Designing a minibinder for ribosomal RNA small subunit methyltransferase D

A phenylalanine sits in a loop of ribosomal RNA small subunit methyltransferase D from Alteromonadales, its large, greasy ring standing out among mostly small or polar neighbours. This protein is our target, and the binder is a helical miniprotein of 70 residues. Every structure and binding effect described here comes from computation, and none has been measured.

The target sequence: MARLSSRKHSNQSNKSNNGSGQVRIIAGQWRGRKLKVLNSQGLRPTTDRVKETVFNWLSPYLHNSHCLDLFAGSGSLGFEALSRFASFTTFVEKDAQAAKQLKANLQVLELSSEQAKLINQDALQWLKQTPSEAYDIVFIDPPFRCELLAPSCAMLNDNGWLKPDALVYLEFENEANEPQLPANWHCIKEKQAGQVSYRLYQLT

The starting binder: MDFKNMSDAELKRYLIEISEEAENPDAPEVLSYLLYLLYKNREELVSILEEFQESGESIDEFIEDVRGLI

Structure prediction before any mutation:
């Protein structure tokens, strides 16, 4: 005689955001909003604590800024910037499935083409083009072990993608060699959490 | 303080000083919002600051009130 066992549903909504298909906006006009993301390999969610720290560093600069999320992935950094009153963010994402999800999230947030742009291209190939604009704030969080950091920074600096006094946020592995960066970039904030370093640079 | 006649640079400096003096953890978020207002709707920013000045409330209470507007 088989009995159906009733399963208790635990309604614990506070702990399933770590790469399990959602990213949370921490502050600003969409504070607490959760966005759907892909559970794809190679995407690395930034923890809420790291995001809070980075955006506290950026708080005097975000207003009316044009931001670039160069290795957008879920778009976590770019969406947070917009939530905190950046005026425009370009999201660059190579993977077609991730780009499709980014586009869906732009629509969920009702972002117009005057507030956000999605580029479904390889970041290094995109950076070779003539810039349509220069950026105030750039987020560089490339996939680990792909050695994309140094060439991205060089192209950003040399090809006219950065405004004067631009801010560049970098994430990289602690065990990687120190990235080779343009000489006019000066580290103004730094933190380590686990195996990752987080740095904010300002152009002179 | 005569916020109406302050320059954008003076208002920005004042807002940054308030944020640095605050102990309220929402101060960075509120700073971003008030700086956004400075360049999008200066008249609204000035009204918010005039209300703060007249209220006599603390900086941390002001931060909490403005956060509720976001």
């Amino acid at each position: 005689m088989a009995r159906l066992s009733s399963r208790k549903h635990s309604n614990q909504s506070n702990k399933s955001n770590n790469g399990s298909g959602q990213v949370r906006i921490i502050a600003g006009q969409w504070r607490g909003r959760k966005l759907k993301v892909l559970n794809s390999q190679g995407l690395r969610p930034t923890t809420d604590r790291v995001k809070e720290t980075v955006f506290n560093w950026l708080s005097p600069y975000l207003h009316n800024s044009h931001c670039l999320d160069l290795f957008a992935g879920s778009g976590s950094l770019g969406f947070e910037a917009l939530s905190r009153f950046a005026s425009f963010t370009t999201f660059v994402e190579k993977d077609a499935q991730a780009a499709k999800q980014l586009k869906a999230n732009l629509q969920v947030l009702e972002l117009s083409s005057e507030q956000a742009k999605l580029i479904n291209q390889d970041a290094l190939q995109w950076l070779k083009q003539t810039p349509s604009e220069a950026y105030d704030i750039v987020f560089i969080d490339p996939p680990f072990r792909c050695e994309l950091l140094a060439p991205s920074c060089a192209m950003l600096n040399d090809n006219g993608w950065l405004k004067p006094d631009a801010l560049v946020y970098l994430e990289f592995e602690n065990e990687a060699n120190e990235p080779q960066l343009p000489a006019n970039w000066h580290c103004i904030k730094e933190k380590q959490a686990g195996q990752v370093s987080y740095r904010l640079y300002q152009l002179t | 303080m005569d916020f109406k006649n302050m320059s954008d640079a003076e208002l920005k400096r004042y807002l940054i000083e308030i944020s640095e003096e605050a102990e309220n953890p929402d101060a960075p978020e509120v700073l971003s919002y008030l700086l956004y207002l400075l360049y999008k709707n200066r008249e609204e920013l000035v009204s918010i600051l005039e209300e703060f000045q007249e209220s006599g409330e603390s900086i941390d209470e002001f931060i909490e009130d403005v956060r509720g507007l976001i």

The binder meets the target mainly through its second helix, with help from its fourth helix and its tail. On the target side, Phe85 is joined by the loop residues Ala27, Gly28, Arg31, Pro60 and His63, and by the helical residues Asn56 and Ser59. Each variant is built on, and compared with, the best design so far, called the parent sequence.

1. The first variant puts asparagine in place of Leu31, a residue of the binder's second helix that rests against the target's Pro60. It is predicted to bind far worse than the parent sequence, and no reliable bound arrangement emerges. Leucine offers a nonpolar surface to proline's hydrocarbon ring, and a small polar amide is probably a poor substitute. Leu31 stays.

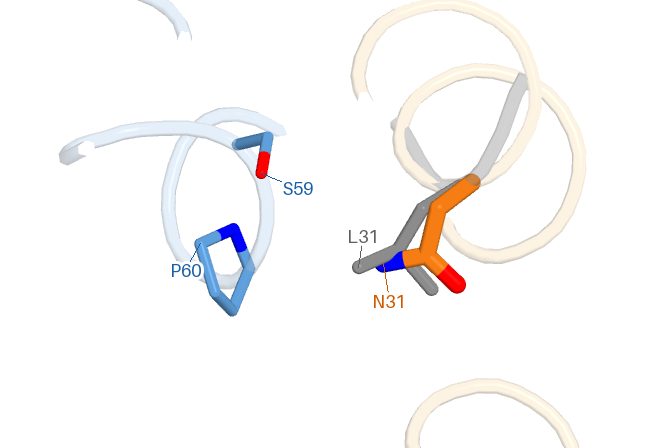
Asparagine (orange) in place of the binder's Leu31 (gray), overlaid on the parent's pose, with the target's Ser59 and Pro60 in blue. Dashes in these pictures mark polar contacts in a single prediction; the text goes by what most predictions agree on, which may be fewer bonds.

2. Next come lysine in place of Ala9, in the binder's first helix, and arginine in place of Glu64, in its fourth. Neither old residue has a consistent contact with the target. Against the parent sequence, predicted binding comes out better, and both swaps are carried forward. The new side chains make no lasting contact either, so the interface does not explain the gain. The added positive charge may matter, but neither swap can be credited alone.

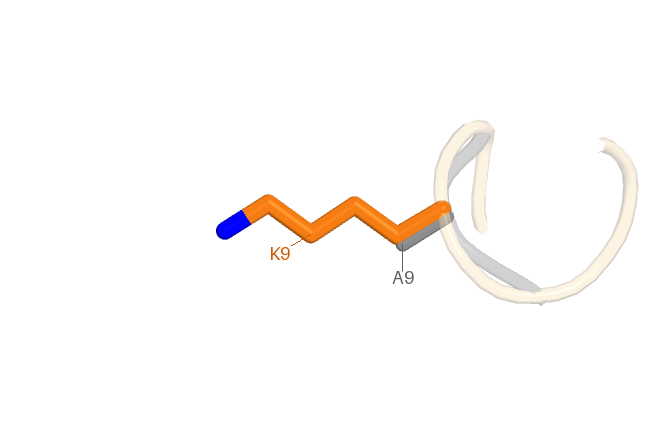
Lysine in place of the binder's Ala9, with no target residue near enough to draw.

3. This variant has lysine in place of Glu21, a first-helix residue of the binder with no regular partner on the target. The binding outlook is likely positive, and Lys21 joins the parent sequence. It too forms no steady contact. The binder has again become more positive, so long-range electrostatics or an effect on its own fold is a reasonable guess.

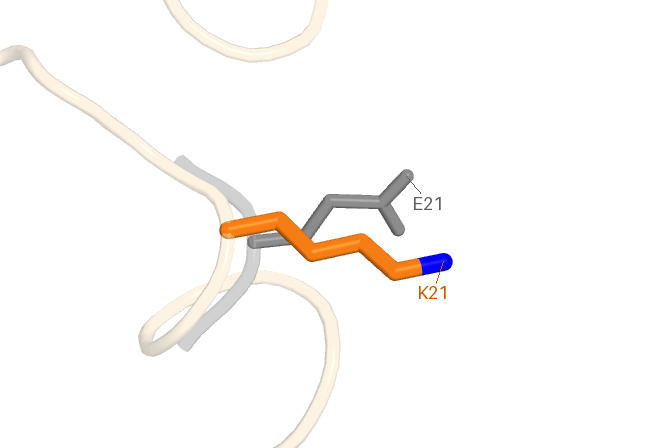
Lysine in place of the binder's Glu21, with no target residue close enough to show.

4. Here the binder takes valine in place of Tyr36 and lysine in place of Arg67. Tyr36, in the second helix, lies against the target's Phe85, while Arg67, in the fourth, leans on the target's Arg31 despite their shared positive charge. The variant is expected to bind far worse and is dropped. It has no dependable docking position. A short, branched valine may fail to reach the phenylalanine ring and is less at home in a helix, though the lysine could share the blame.

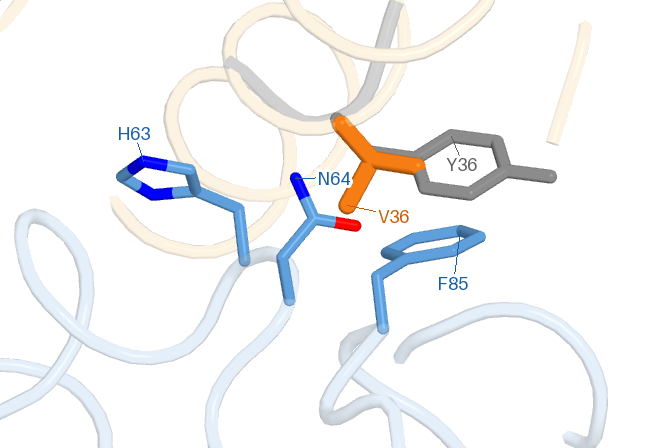
Valine in place of the binder's Tyr36, overlaid on the parent's pose near the target's His63, Asn64 and Phe85.

5. A single swap puts valine in place of the binder's Arg67, the residue lying alongside the target's like-charged Arg31. The prediction is a probable impairment, so Arg67 remains. Valine only grazes the target's Arg31, which now forms a salt bridge with the binder's Asp26. Trading a repulsion for an attraction sounds helpful, but arginines can stack against each other, and the long side chain's packing may be worth more than its charge costs.

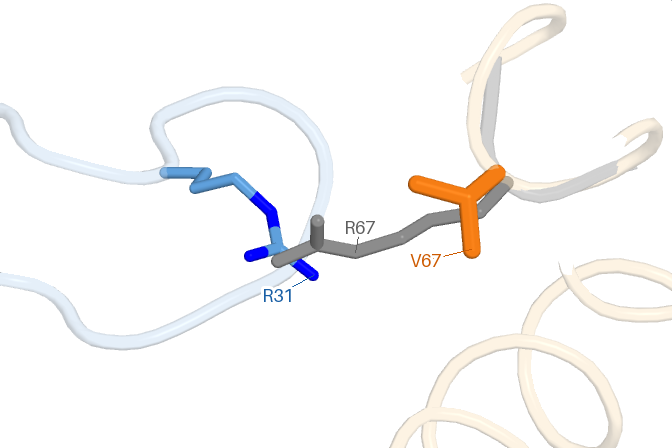
Valine in place of the binder's Arg67 beside the target's Arg31, with the parent overlaid on the new pose.

6. Now asparagine goes in place of Tyr33, another second-helix residue of the binder that touches the target's Phe85. Predicted engagement of the target wanes sharply, and the swap is discarded. The binder can no longer be placed with confidence. Tyr33 and Tyr36 sit about one helical turn apart, presenting their rings on the same face, and asparagine probably lacks the broad surface needed to cover a phenylalanine.

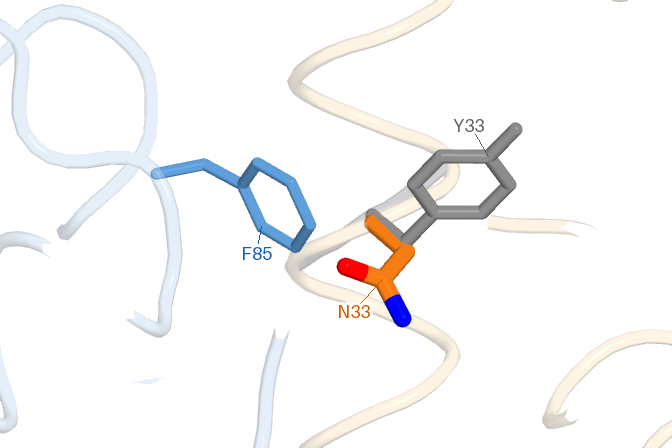
Asparagine in place of the binder's Tyr33, overlaid on the parent's pose next to the target's Phe85.

7. This variant combines leucine in place of Lys12 with arginine in place of Glu29. From the binder's first helix, Lys12 just brushes the target's Pro60 and His63. From the second, Glu29 nestles against the target's Ala27 and Gly28, hydrogen bonds to that glycine's backbone and forms a salt bridge with the target's Arg31. In modelled binding, the variant falls far short of the parent sequence, and neither swap is kept. No convincing complex forms. Reversing the charge opposite an arginine is the likelier cause, although the two swaps are not separated.

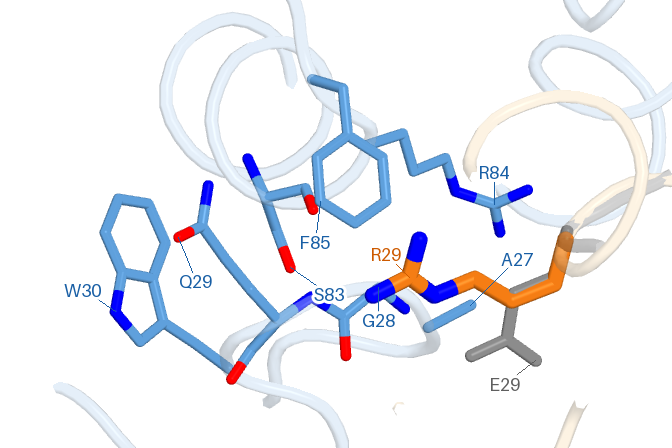
Arginine in place of the binder's Glu29, overlaid on the parent's pose, with target residues including Ala27, Gly28, Arg84 and Phe85.

8. The binder now carries alanine in place of Leu35 and valine in place of Ile70. Leu35, in the second helix, sits against the target's Pro60 and His63, and Ile70, at the tail's tip, meets the target's Gly28 and Phe85. Set against the parent sequence, computed binding is far worse, so both original residues stay. The bound position becomes uncertain. Both swaps trim a nonpolar side chain, and either could leave a gap in the interface.

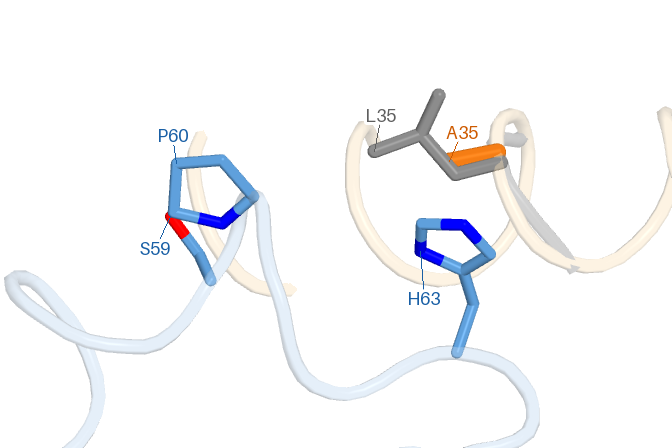
Alanine in place of the binder's Leu35, overlaid on the parent's pose by the target's Ser59, Pro60 and His63.

9. Next is phenylalanine in place of Leu35, the binder's contact with the target's Pro60 and His63. The predicted outlook for binding is strongly negative, and leucine is retained. The new ring still touches both partners, but the binder shifts. Its Leu31 loses a contact that the parent makes with the target's Ser59, and its Tyr39 leaves the target's His63. The ring seems too bulky to fit without displacing its neighbours.

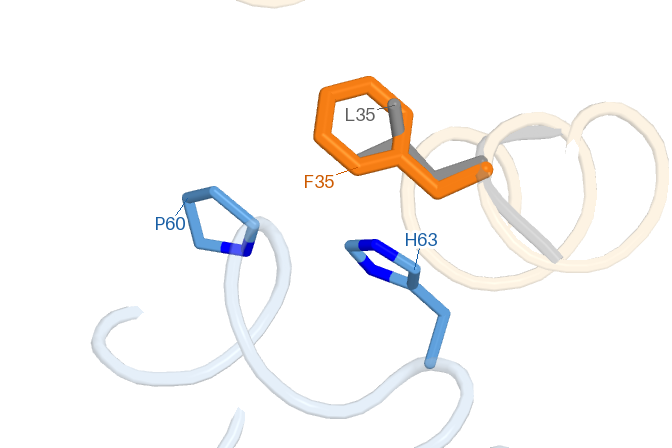
Phenylalanine in place of the binder's Leu35 near the target's Pro60 and His63, with the parent overlaid on the new pose.

10. Two adjacent binder residues change together, with histidine in place of Leu35 and valine in place of Tyr36. The leucine touches the target's Pro60 and His63, and the tyrosine its Phe85. This variant is predicted to bind far worse and goes no further. It yields no trustworthy pose. Histidine brings a polar ring to a nonpolar contact while valine removes an aromatic surface, and either or both may be responsible.

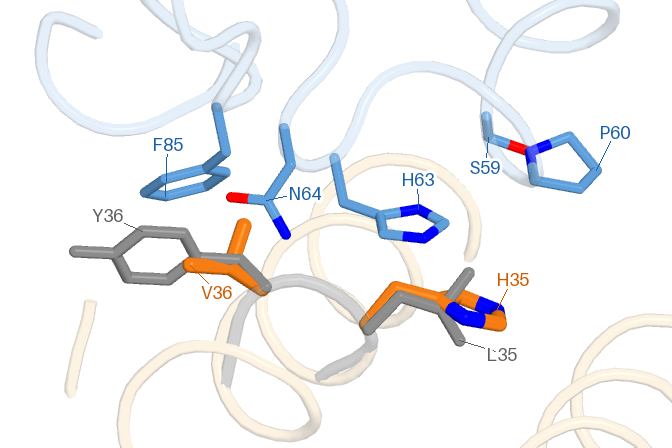
Histidine and valine in place of the binder's Leu35 and Tyr36, overlaid on the parent's pose, with target residues including Pro60, His63 and Phe85.

11. This swap puts arginine in place of Pro28, which lies early in the binder's second helix and rests on the target's Asn56. The forecast is a large impairment in binding, so proline stays. Arginine reaches both Asn56 and Ser59 on the target, while the binder's Leu31 loses touch with that serine. This modest rearrangement hardly explains so large a drop. Perhaps the compact, rigid proline helps to shape the start of the helix.

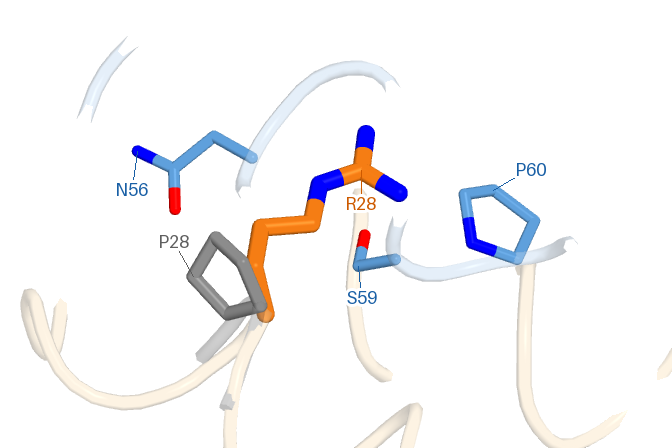
Arginine in place of the binder's Pro28, with the target's Asn56, Ser59 and Pro60.

12. Here the binder has glutamine in place of Glu29 and phenylalanine in place of Tyr36. The glutamate engages the target's Ala27, Gly28 and Arg31, and the tyrosine its Phe85. Modelled engagement falls steeply, and the parent sequence stands. No clear binding mode is found. Both swaps roughly preserve shape, but glutamine cannot form a salt bridge and phenylalanine lacks a hydroxyl. The lost charge is a plausible culprit, though this pairing cannot establish it.

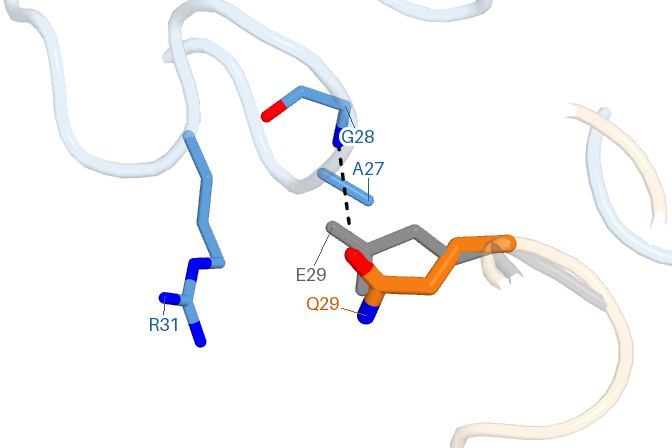
Glutamine in place of the binder's Glu29, with the target's Ala27, Gly28 and Arg31.

13. This variant brings aspartate in place of Tyr39 and glutamate in place of Asp65. Tyr39, in the binder's second helix, lies against the target's His63, whereas Asp65, in its fourth, has no stable target contact. Compared with the parent sequence, predicted binding is better, and both swaps are adopted. Asp39 now hydrogen bonds to the target's His63, while Glu65 remains without a steady partner there. A carboxylate is a natural acceptor for a histidine ring's NH, which may explain the gain, but Glu65 could contribute too.

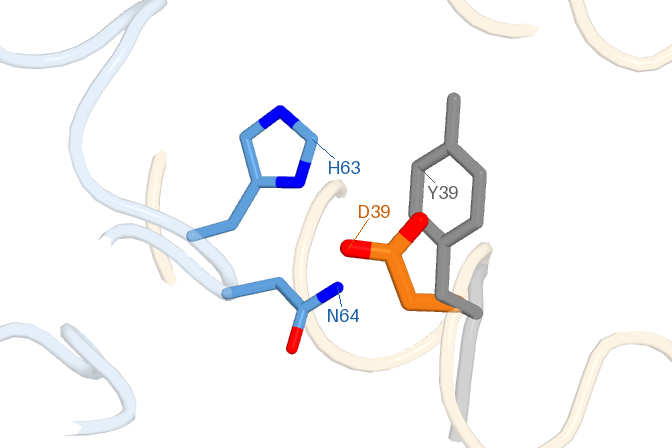
Aspartate in place of the binder's Tyr39, with the target's His63 and Asn64.

14. The binder next takes leucine in place of Glu29 and isoleucine in place of Leu31. In the parent, the glutamate meets the target's Ala27, Gly28 and Arg31, and the leucine covers the target's Ser59 and Pro60. The computed binding outlook is very unfavourable, and the variant is set aside. It settles into no credible complex. Leucine's side chain can supply neither the hydrogen bond nor the salt bridge, and isoleucine's different branching may also disturb the fit.

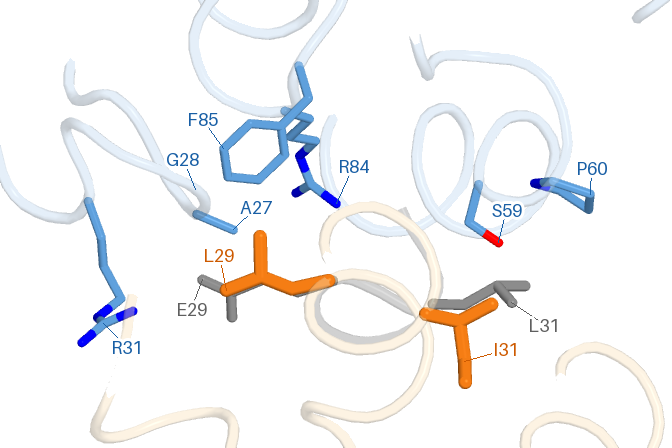
Leucine and isoleucine in place of the binder's Glu29 and Leu31, overlaid on the parent's pose, with target residues including Gly28, Arg31, Ser59 and Pro60.

15. This variant puts tryptophan in place of Tyr33 and methionine in place of Tyr36, the binder's tyrosines against the target's Phe85. It is expected to bind far worse, so both tyrosines remain. The new side chains still reach Phe85, and the binder's Asp26 gains a salt bridge with the target's Arg31. However, the binder's Asp39 loses its hydrogen bond to the target's His63, and its Ile70 parts from the target's Gly28. Reshaping the surface around the phenylalanine apparently unsettles contacts elsewhere, through one swap or both.

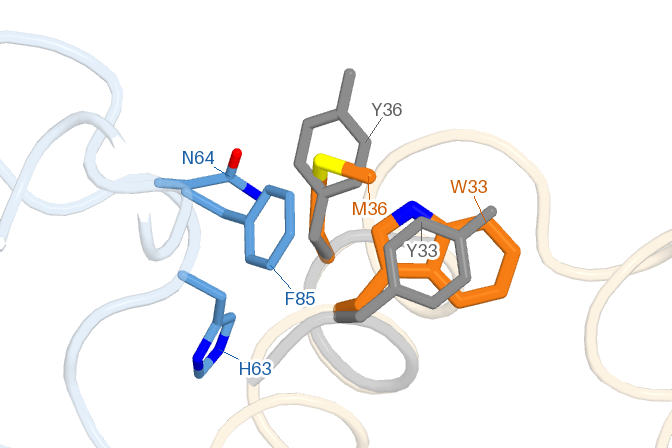
Tryptophan and methionine in place of the binder's Tyr33 and Tyr36, with the target's His63, Asn64 and Phe85.

The best design overall is variant 13, which differs from the start by Lys9, Lys21, Asp39, Arg64 and Glu65. It is predicted to bind far better than the starting binder, and its interface is modelled with confidence.

Its sequence: MDFKNMSDKELKRYLIEISEKAENPDAPEVLSYLLYLLDKNREELVSILEEFQESGESIDEFIREVRGLI

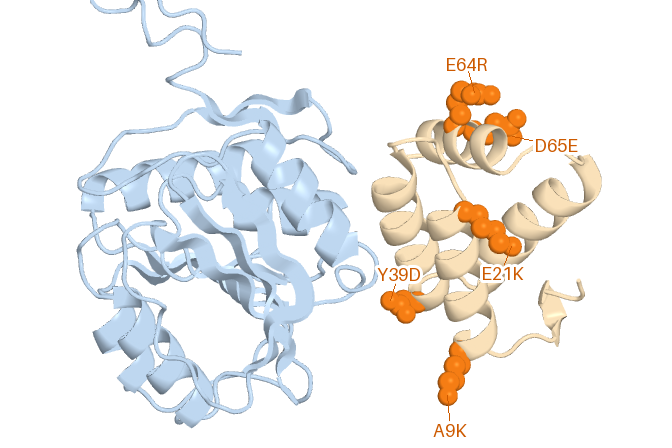
The whole final complex, with the target in pale blue, the binder in pale orange and the side chains that differ from the start as orange spheres.

So what does this target want? The predictions favour a binder whose second helix carries the interface with closely fitted side chains. That means Pro28 against the target's Asn56, Leu31 and Leu35 around the target's Pro60, and Tyr33 and Tyr36 on the target's Phe85. They also favour an acid at each end of this stretch: Glu29 for the target's Gly28 backbone and Arg31, and Asp39 for its His63. The evidence for binder positions 29, 36 and 39 comes only from paired swaps.

Beyond that helix, the predictions prefer a long arginine to valine at binder position 67, and they welcome the added positive charge away from the interface. The best design also keeps Ser32, bonded to the backbone of the target's Ser59, and Ile70, against the target's Gly28 and Phe85, though neither is tested alone. The changes to avoid in the binder, by these predictions, are arginine at 28, loss of the acid at 29, small polar residues at 31 or 33, and side chains of a different size or shape at 35 and 36.